A Helical Minibinder Against SarZ

The starting design was a 70-residue minibinder that laid two helices against the HTH-type transcriptional regulator SarZ from Fusobacterium. None of these binders was made or assayed; structures and outcomes alike were computed.

Target sequence: MKIENVKRMLDSFYEAGRILDYLPPLPEGVNISYIHILDSVYTLSLKKEFVRVSDVSKDRNLPLSGITRTVKEMEKKGYLQKIISENDARVVNLSLTEKGKELYTIFVKIYQKELSKILKEVSEEKILITIETILEISKIIKNQKINLINKC

Starting design: STDRFLGRVLRRMARAASSPVQIRFALVAHEVILESPEAAAGPGESEDRRALKASIRSDLRLLRRKRAAQ

A model of the two together, with the target as the first chain:
Amino acid sequence: MKIENVKRMLDSFYEAGRILDYLPPLPEGVNISYIHILDSVYTLSLKKEFVRVSDVSKDRNLPLSGITRTVKEMEKKGYLQKIISENDARVVNLSLTEKGKELYTIFVKIYQKELSKILKEVSEEKILITIETILEISKIIKNQKINLINKC
Amino acid sequence: STDRFLGRVLRRMARAASSPVQIRFALVAHEVILESPEAAAGPGESEDRRALKASIRSDLRLLRRKRAAQ
């Protein structure tokens, strides 16, 4: 990889990280991780009978301890709830509360629909390649922490 | 109530919106919520629901003024 292109790539990631600054601010006491977790819980519930904290951790590719802490915060704030299965009291299922559904509707559903319209001129092929490339780069860099140690 | 929470969320969006993108997102969010089937519910409408609709209509007037000023 040419050093010039590494610089351009890193500069583009810096710009991408500021996308939230272009969007309306989140409500007081709501951070972006809550929105991502609401999205994961909702979408997983369409595929699974039970949505556990571990399912969200896998879906977001984030450590279970961090997701567990954030889910507890969201429960306390009234955005998520735990539902116990009728058939097995040990099975605890994550679900959106009515407040959680309202946040999901505004900051996931409406946002994605409007972004789809705004980005209509951007090639879908380019978007898919960009997503794949970012995920590949992320995986390589994560593993390169070990390789950099071995190089030295 | 959840209607009061929703009204606060929408009000903050409307008041904070300054860029064309922010104004667009706020307008759409307010319009979608105002036009929802639940908002069209008949004679059982709660006081909180009426207050939410009034708040949304007020926010929409503000947002339309901001858009016109762009």

The binder's first helix set Phe5, Val9, Leu10 and Met13 along a largely nonpolar stretch of the target that included Leu103, Ile106 and Phe107. Its second helix placed Phe25 between the target's loop at Leu23 and Pro24 and the helical surface from Tyr111 to Ile118. Each trial made one mutation in the baseline, the best design up to that point.

The first trial put glutamate in place of the binder's Gln22, which lay against the target's Leu23 and Pro24 and hydrogen-bonded to the Leu23 backbone. The variant was inferior by the score. Glutamate touched the target's Pro24 and Pro25 without that bond, and the binder's Phe25 also lost Leu23, suggesting a looser fit on the loop.

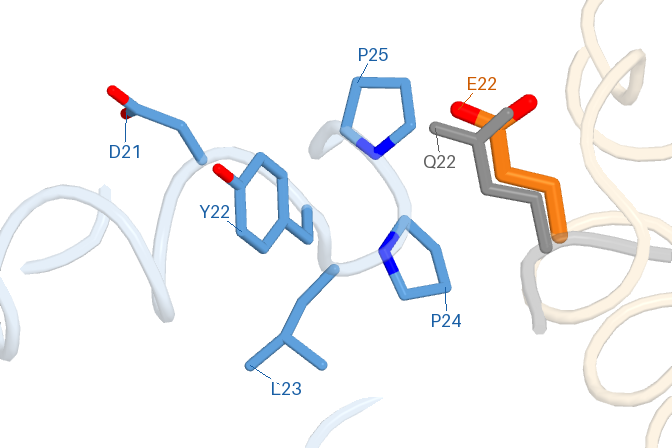
Glutamate (orange) in place of Gln22 (gray), with the target's Asp21 through Pro25 in blue. These views use one predicted model apiece and draw its polar contacts as dashes; only those that persist from model to model count as bonds in the text.

Leucine was tried in place of the binder's Phe5, whose ring sat among the target's Tyr79, Lys99 and Leu103. This was predicted to be severely damaging. No reliable pose emerged, though a smaller, branched side chain would plausibly fill the site less well.

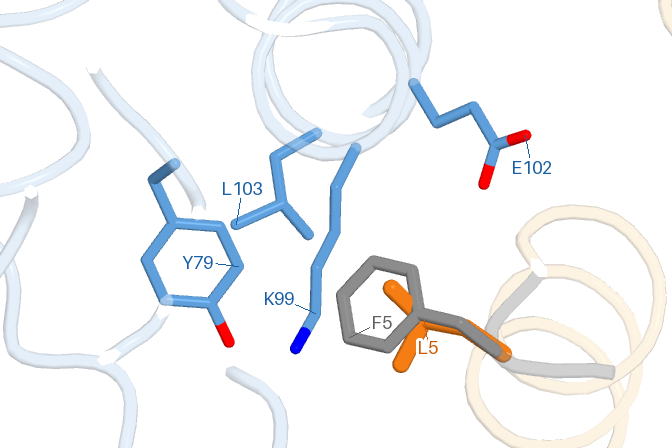
Leucine in place of Phe5, beside the target's Tyr79, Lys99 and Leu103.

Phenylalanine in place of Gln22 again changed the binder's link to the target's Leu23 backbone. By the model, this variant was far less likely to bind. The ring met the target's Pro24 and Pro25, while the binder's Val9 and Leu10 lost target Pro27 and Ile106, respectively. The added bulk may have disturbed the seating of the first helix.

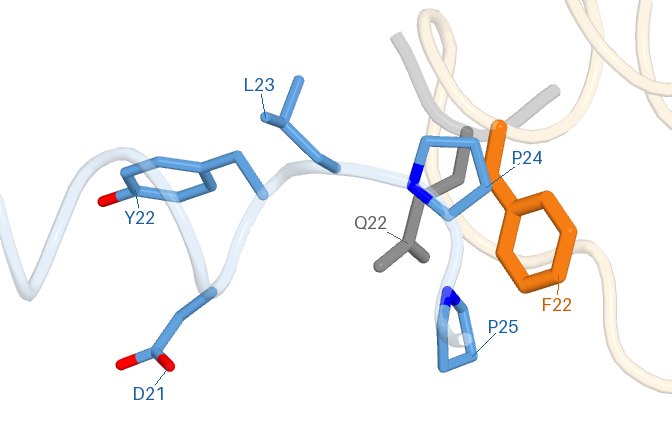
Phenylalanine in place of Gln22, with the target's Leu23, Pro24 and Pro25.

Next came lysine in place of the binder's Ala16, which rested on the target's Pro25. The mutation was predicted to be tolerated, without gain, and was not kept. Lysine made the same contact, so there seemed to be room for a longer side chain but no new partner.

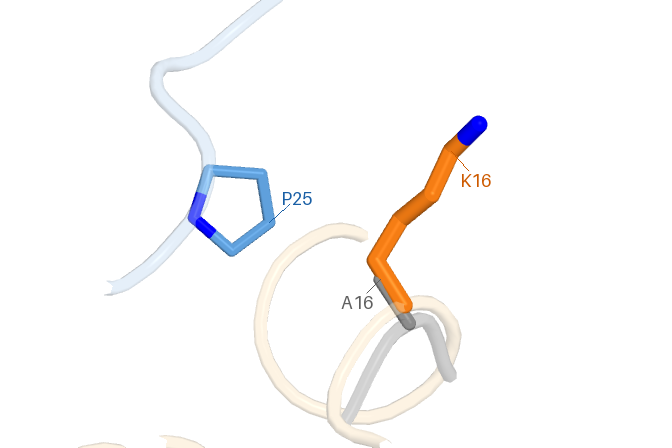
Lysine in place of Ala16, near the target's Pro25.

Glutamate was put in place of the binder's Arg12, which touched the target's Pro27 and hydrogen-bonded to its Leu26 backbone. The variant was superior by the score and became the baseline. Glutamate stayed on Pro27 and bonded instead to the backbone of target Glu28, and the binder's Met13 gained target Tyr111. Arginine's side chain donates hydrogen bonds whereas glutamate accepts them, and an acceptor probably suited this loop better.

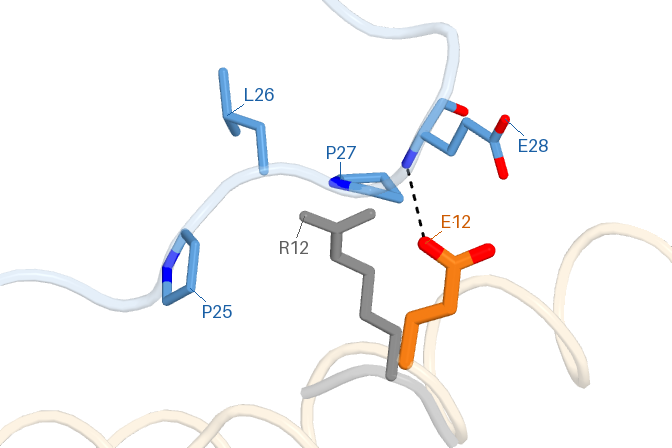
Glutamate in place of Arg12, with the target's Pro25 through Glu28.

On this baseline, aspartate was tried in place of the binder's Gln22, still bonded to the target's Leu23. The two designs were about level by the score, and glutamine stayed. Aspartate only grazed the target's Pro24 and Pro25, while the binder's Phe25 traded target Leu23 for Ile106, Phe107 and Ile110. That repacking may have compensated, and the hydrogen bond appeared dispensable, at least in this setting.

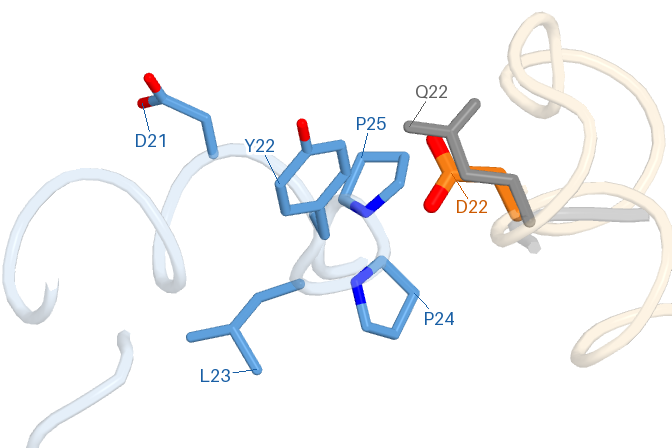
Aspartate in place of Gln22, with the target's Leu23, Pro24 and Pro25.

Isoleucine then went in place of the binder's Glu12, which lay on the target's Pro27 and bonded to its Glu28 backbone. The mutation was expected to hurt. Isoleucine kept the proline contact but had no polar group for the hydrogen bond, the likely source of the loss.

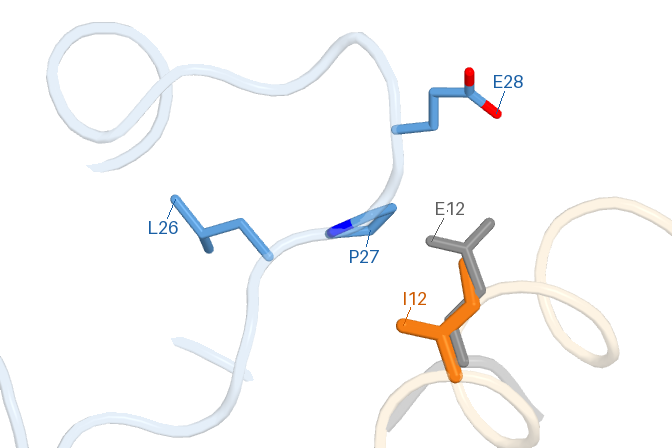
Isoleucine in place of Glu12, beside the target's Leu26, Pro27 and Glu28.

Another trial set histidine in place of the binder's Phe25, which contacted the target's Leu23, Pro24, Tyr111, Glu114, Leu115 and Ile118. The result was far inferior by the score. The variant could not be placed with confidence; presumably a smaller, more polar ring was a poor match for this mostly hydrophobic site.

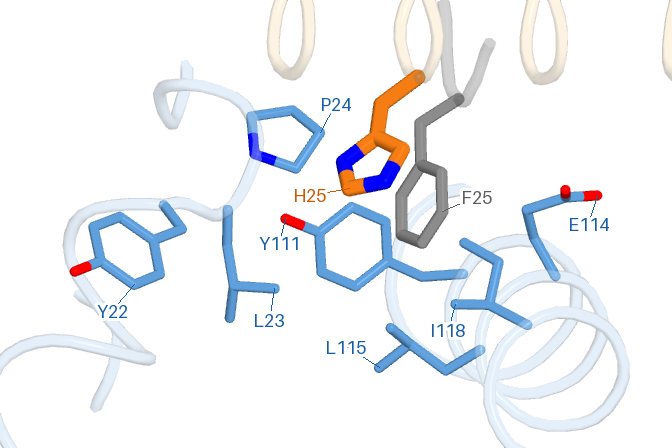
Histidine in place of Phe25, among the target's Leu23, Pro24, Tyr111, Leu115 and Ile118.

Leucine in place of Phe5, the binder's contact with target Tyr79, Lys99 and Leu103, was repeated on the baseline carrying Glu12. It was again expected to hurt greatly. This time a pose was obtained, in which leucine touched only Lys99, supporting the idea that the ring was needed to reach the other two.

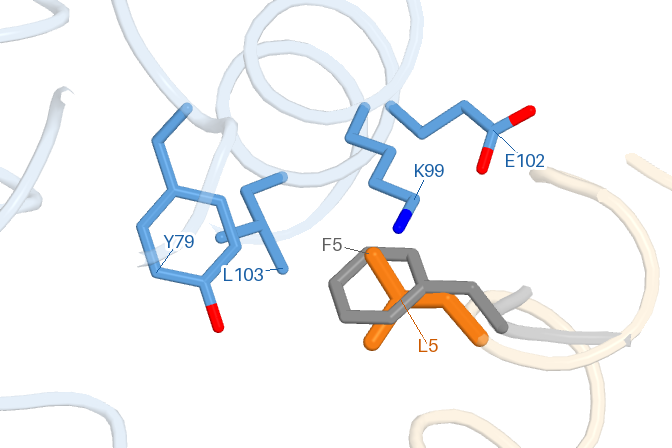
Leucine in place of Phe5, with the target's Tyr79, Lys99, Glu102 and Leu103.

Glutamate was placed on the second helix, in place of the binder's Arg24, which formed a salt bridge with the target's Glu114 and leaned on its Ile118. Binding became less likely, by the model. The new carboxylate sat close to Glu114, probably turning attraction into repulsion, and new packing elsewhere did not make up for it.

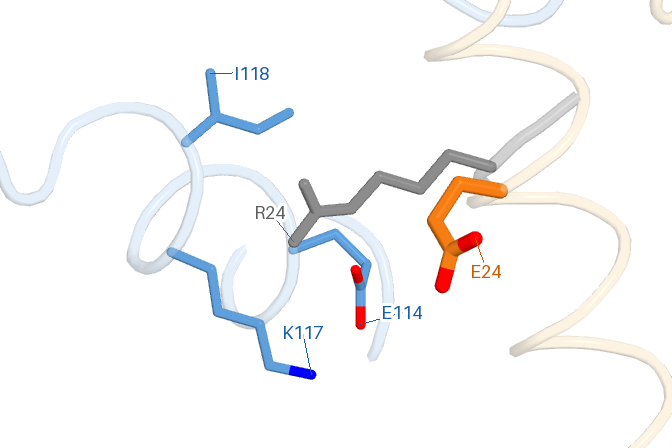
Glutamate in place of Arg24, near the target's Glu114, Lys117 and Ile118.

Lysine was tried in place of the binder's Phe5, in the site formed by target Tyr79, Lys99 and Leu103. It was predicted to be highly damaging. There was no dependable pose to inspect, but a flexible, positive side chain beside Lys99 seemed a poor substitute for a nonpolar ring.

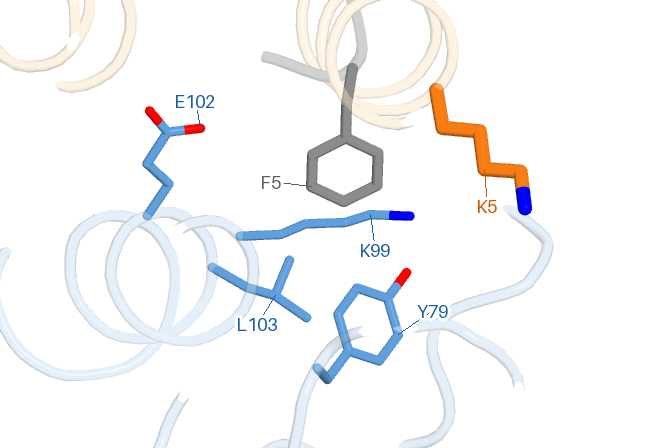
Lysine in place of Phe5, with the target's Tyr79, Lys99 and Leu103.

Leucine followed in place of Arg24, the binder's salt-bridge partner for the target's Glu114. By the score it was inferior to the baseline. Leucine made no ion pair and scarcely brushed the target's Ile118. Since a neutral replacement also fell short, arginine's own contacts probably mattered, beyond simply avoiding repulsion.

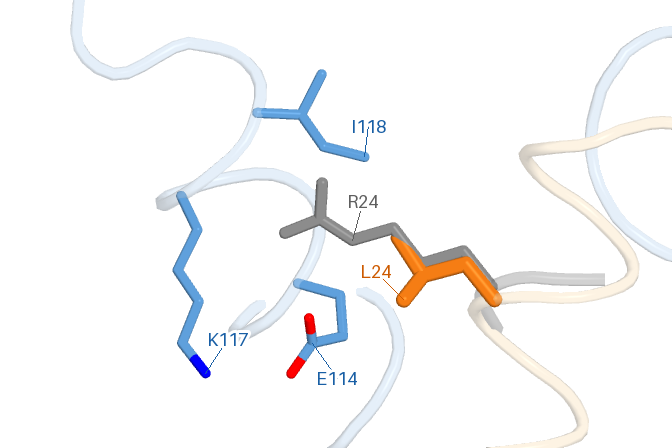
Leucine in place of Arg24, near the target's Glu114, Lys117 and Ile118.

Isoleucine was put in place of the binder's Val9, which nestled against the target's Pro27, Leu103 and Phe107. The mutation was expected neither to help nor to hurt, and valine was retained. Isoleucine touched the same residues, so the extra carbon apparently fitted without adding much.

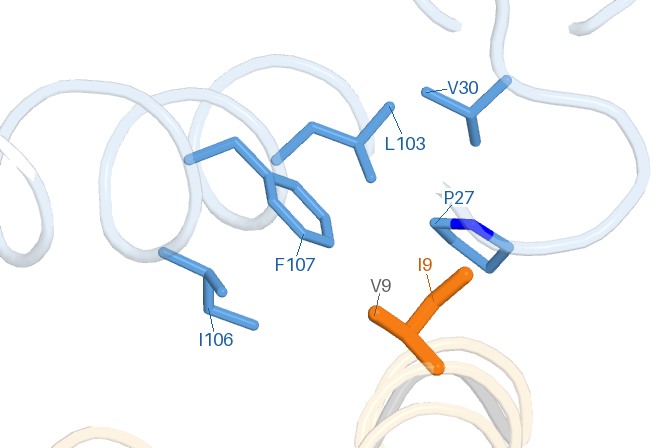
Isoleucine in place of Val9, among the target's Pro27, Leu103 and Phe107.

Leucine was tried in place of Pro37, a residue of the binder's second helix with no lasting target contact. This was predicted to be advantageous and was carried into the baseline. Leucine made no steady contact either, but the binder's Ile33, about a turn away, now met the target's Ile106 and Ile110, while its Met13 left Ile106. Proline interrupts helical hydrogen bonding, so its removal may have let the helix settle against the target.

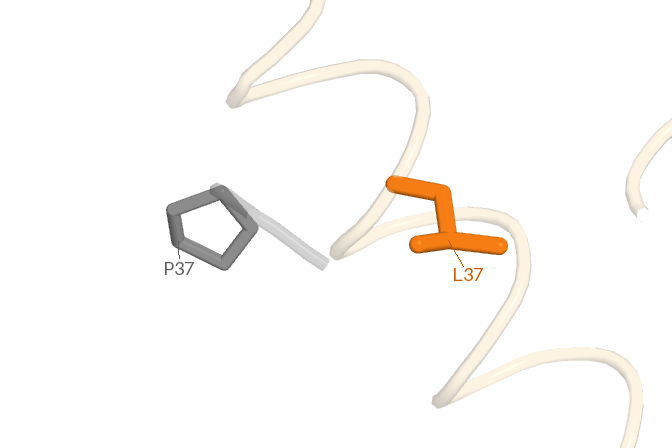
Leucine in place of Pro37, with the old binder laid onto the new pose and no target residue near enough to draw.

Glutamate then went in place of the binder's Phe5, still seated on the target's Tyr79, Lys99 and Leu103. The variant was much less likely to bind, by the model. Glutamate touched only Lys99, without a salt bridge, and the binder's Thr2 lost its hydrogen bond to target Glu102. Loss of the ring's packing was again the likely cause.

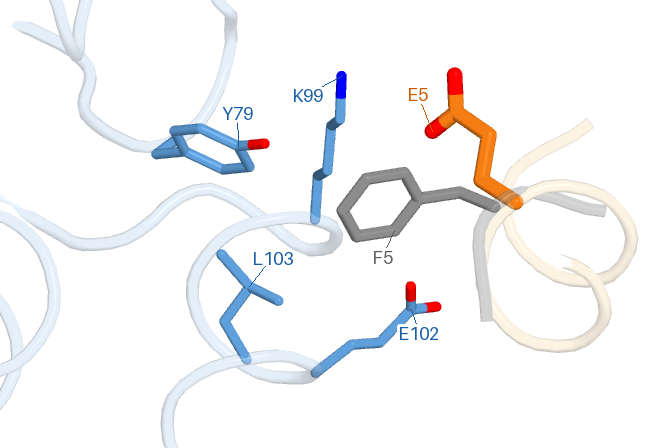
Glutamate in place of Phe5, with the target's Tyr79, Lys99, Glu102 and Leu103.

Proline was set in place of the binder's Ile33, which lay on the target's Ile106 and Ile110. By the score, it was greatly inferior. No trustworthy pose resulted, but proline could both distort the helix and remove hydrophobic packing, effects this trial could not separate.

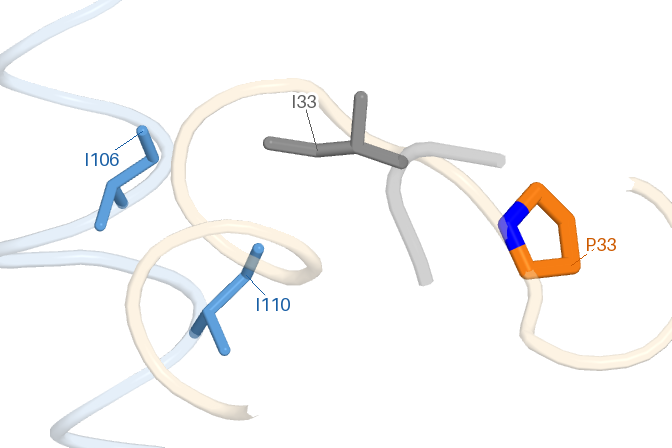
Proline in place of Ile33, with the variant laid onto the earlier design's pose beside the target's Ile106 and Ile110.

Glutamine was tried in place of the binder's Arg8, which only skimmed the target's Glu28. It was predicted to be tolerated, and the baseline stood. Glutamine found no consistent partner, suggesting that this peripheral position contributed little.

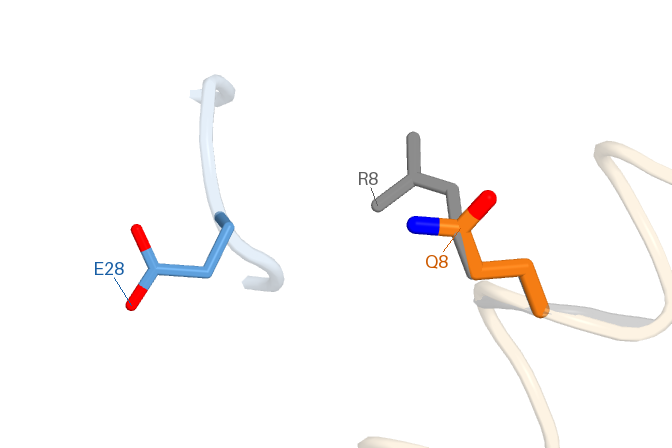
Glutamine in place of Arg8, near the target's Glu28.

Glutamine was also put in place of Glu12, the binder's contact with target Pro27 and the Glu28 backbone. By the model, binding was about as likely as before, and glutamate remained. Glutamine preserved both interactions. Set beside the arginine and isoleucine results, this implied that accepting the hydrogen bond mattered more than carrying a negative charge.

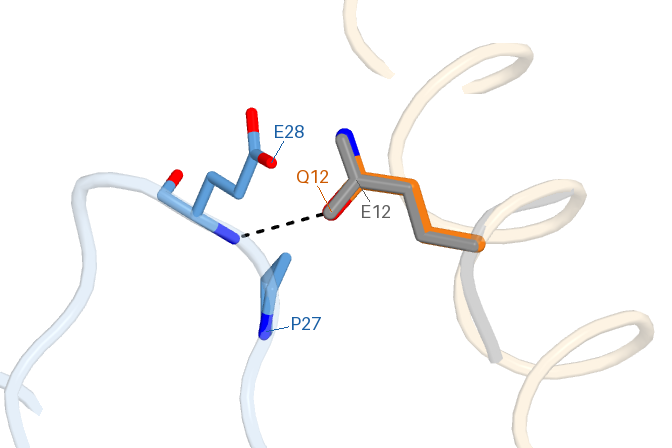
Glutamine in place of Glu12, beside the target's Pro27 and Glu28.

The best design carried glutamate in place of Arg12 and leucine in place of Pro37. It was far superior to the start by the score, and its interface was predicted with confidence.

Final design: STDRFLGRVLREMARAASSPVQIRFALVAHEVILESLEAAAGPGESEDRRALKASIRSDLRLLRRKRAAQ

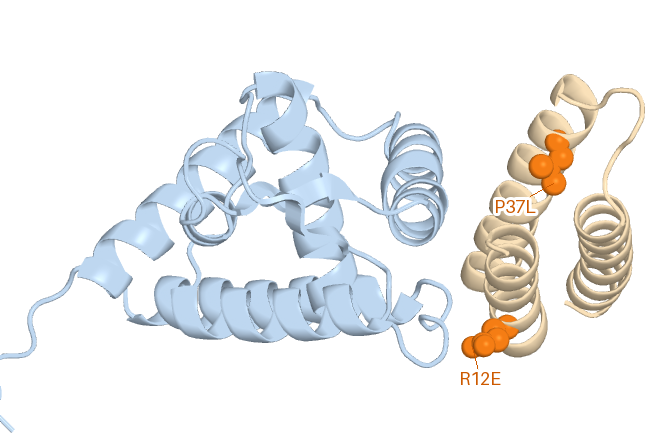
The final complex, with the target in pale blue, the binder in pale orange and its Glu12 and Leu37 side chains as orange spheres.

Against this target, the predictions favored a binder anchored by two phenylalanines: Phe5 on the target's Tyr79, Lys99 and Leu103, and Phe25 between the target's Leu23 loop and Tyr111 helix. They also favored a hydrogen-bond acceptor at binder position 12 for the target's Glu28 backbone, arginine at 24 opposite target Glu114, and a second helix free of proline at 33 and 37, with Ile33 on target Ile106 and Ile110. Binder positions 8, 9 and 16 each tolerated the one substitution tried, and position 22 accepted glutamine or aspartate. The predictions counted against aliphatic or charged replacements for Phe5, histidine at 25, isoleucine at 12, glutamate or especially phenylalanine at 22, and loss of the salt bridge at 24.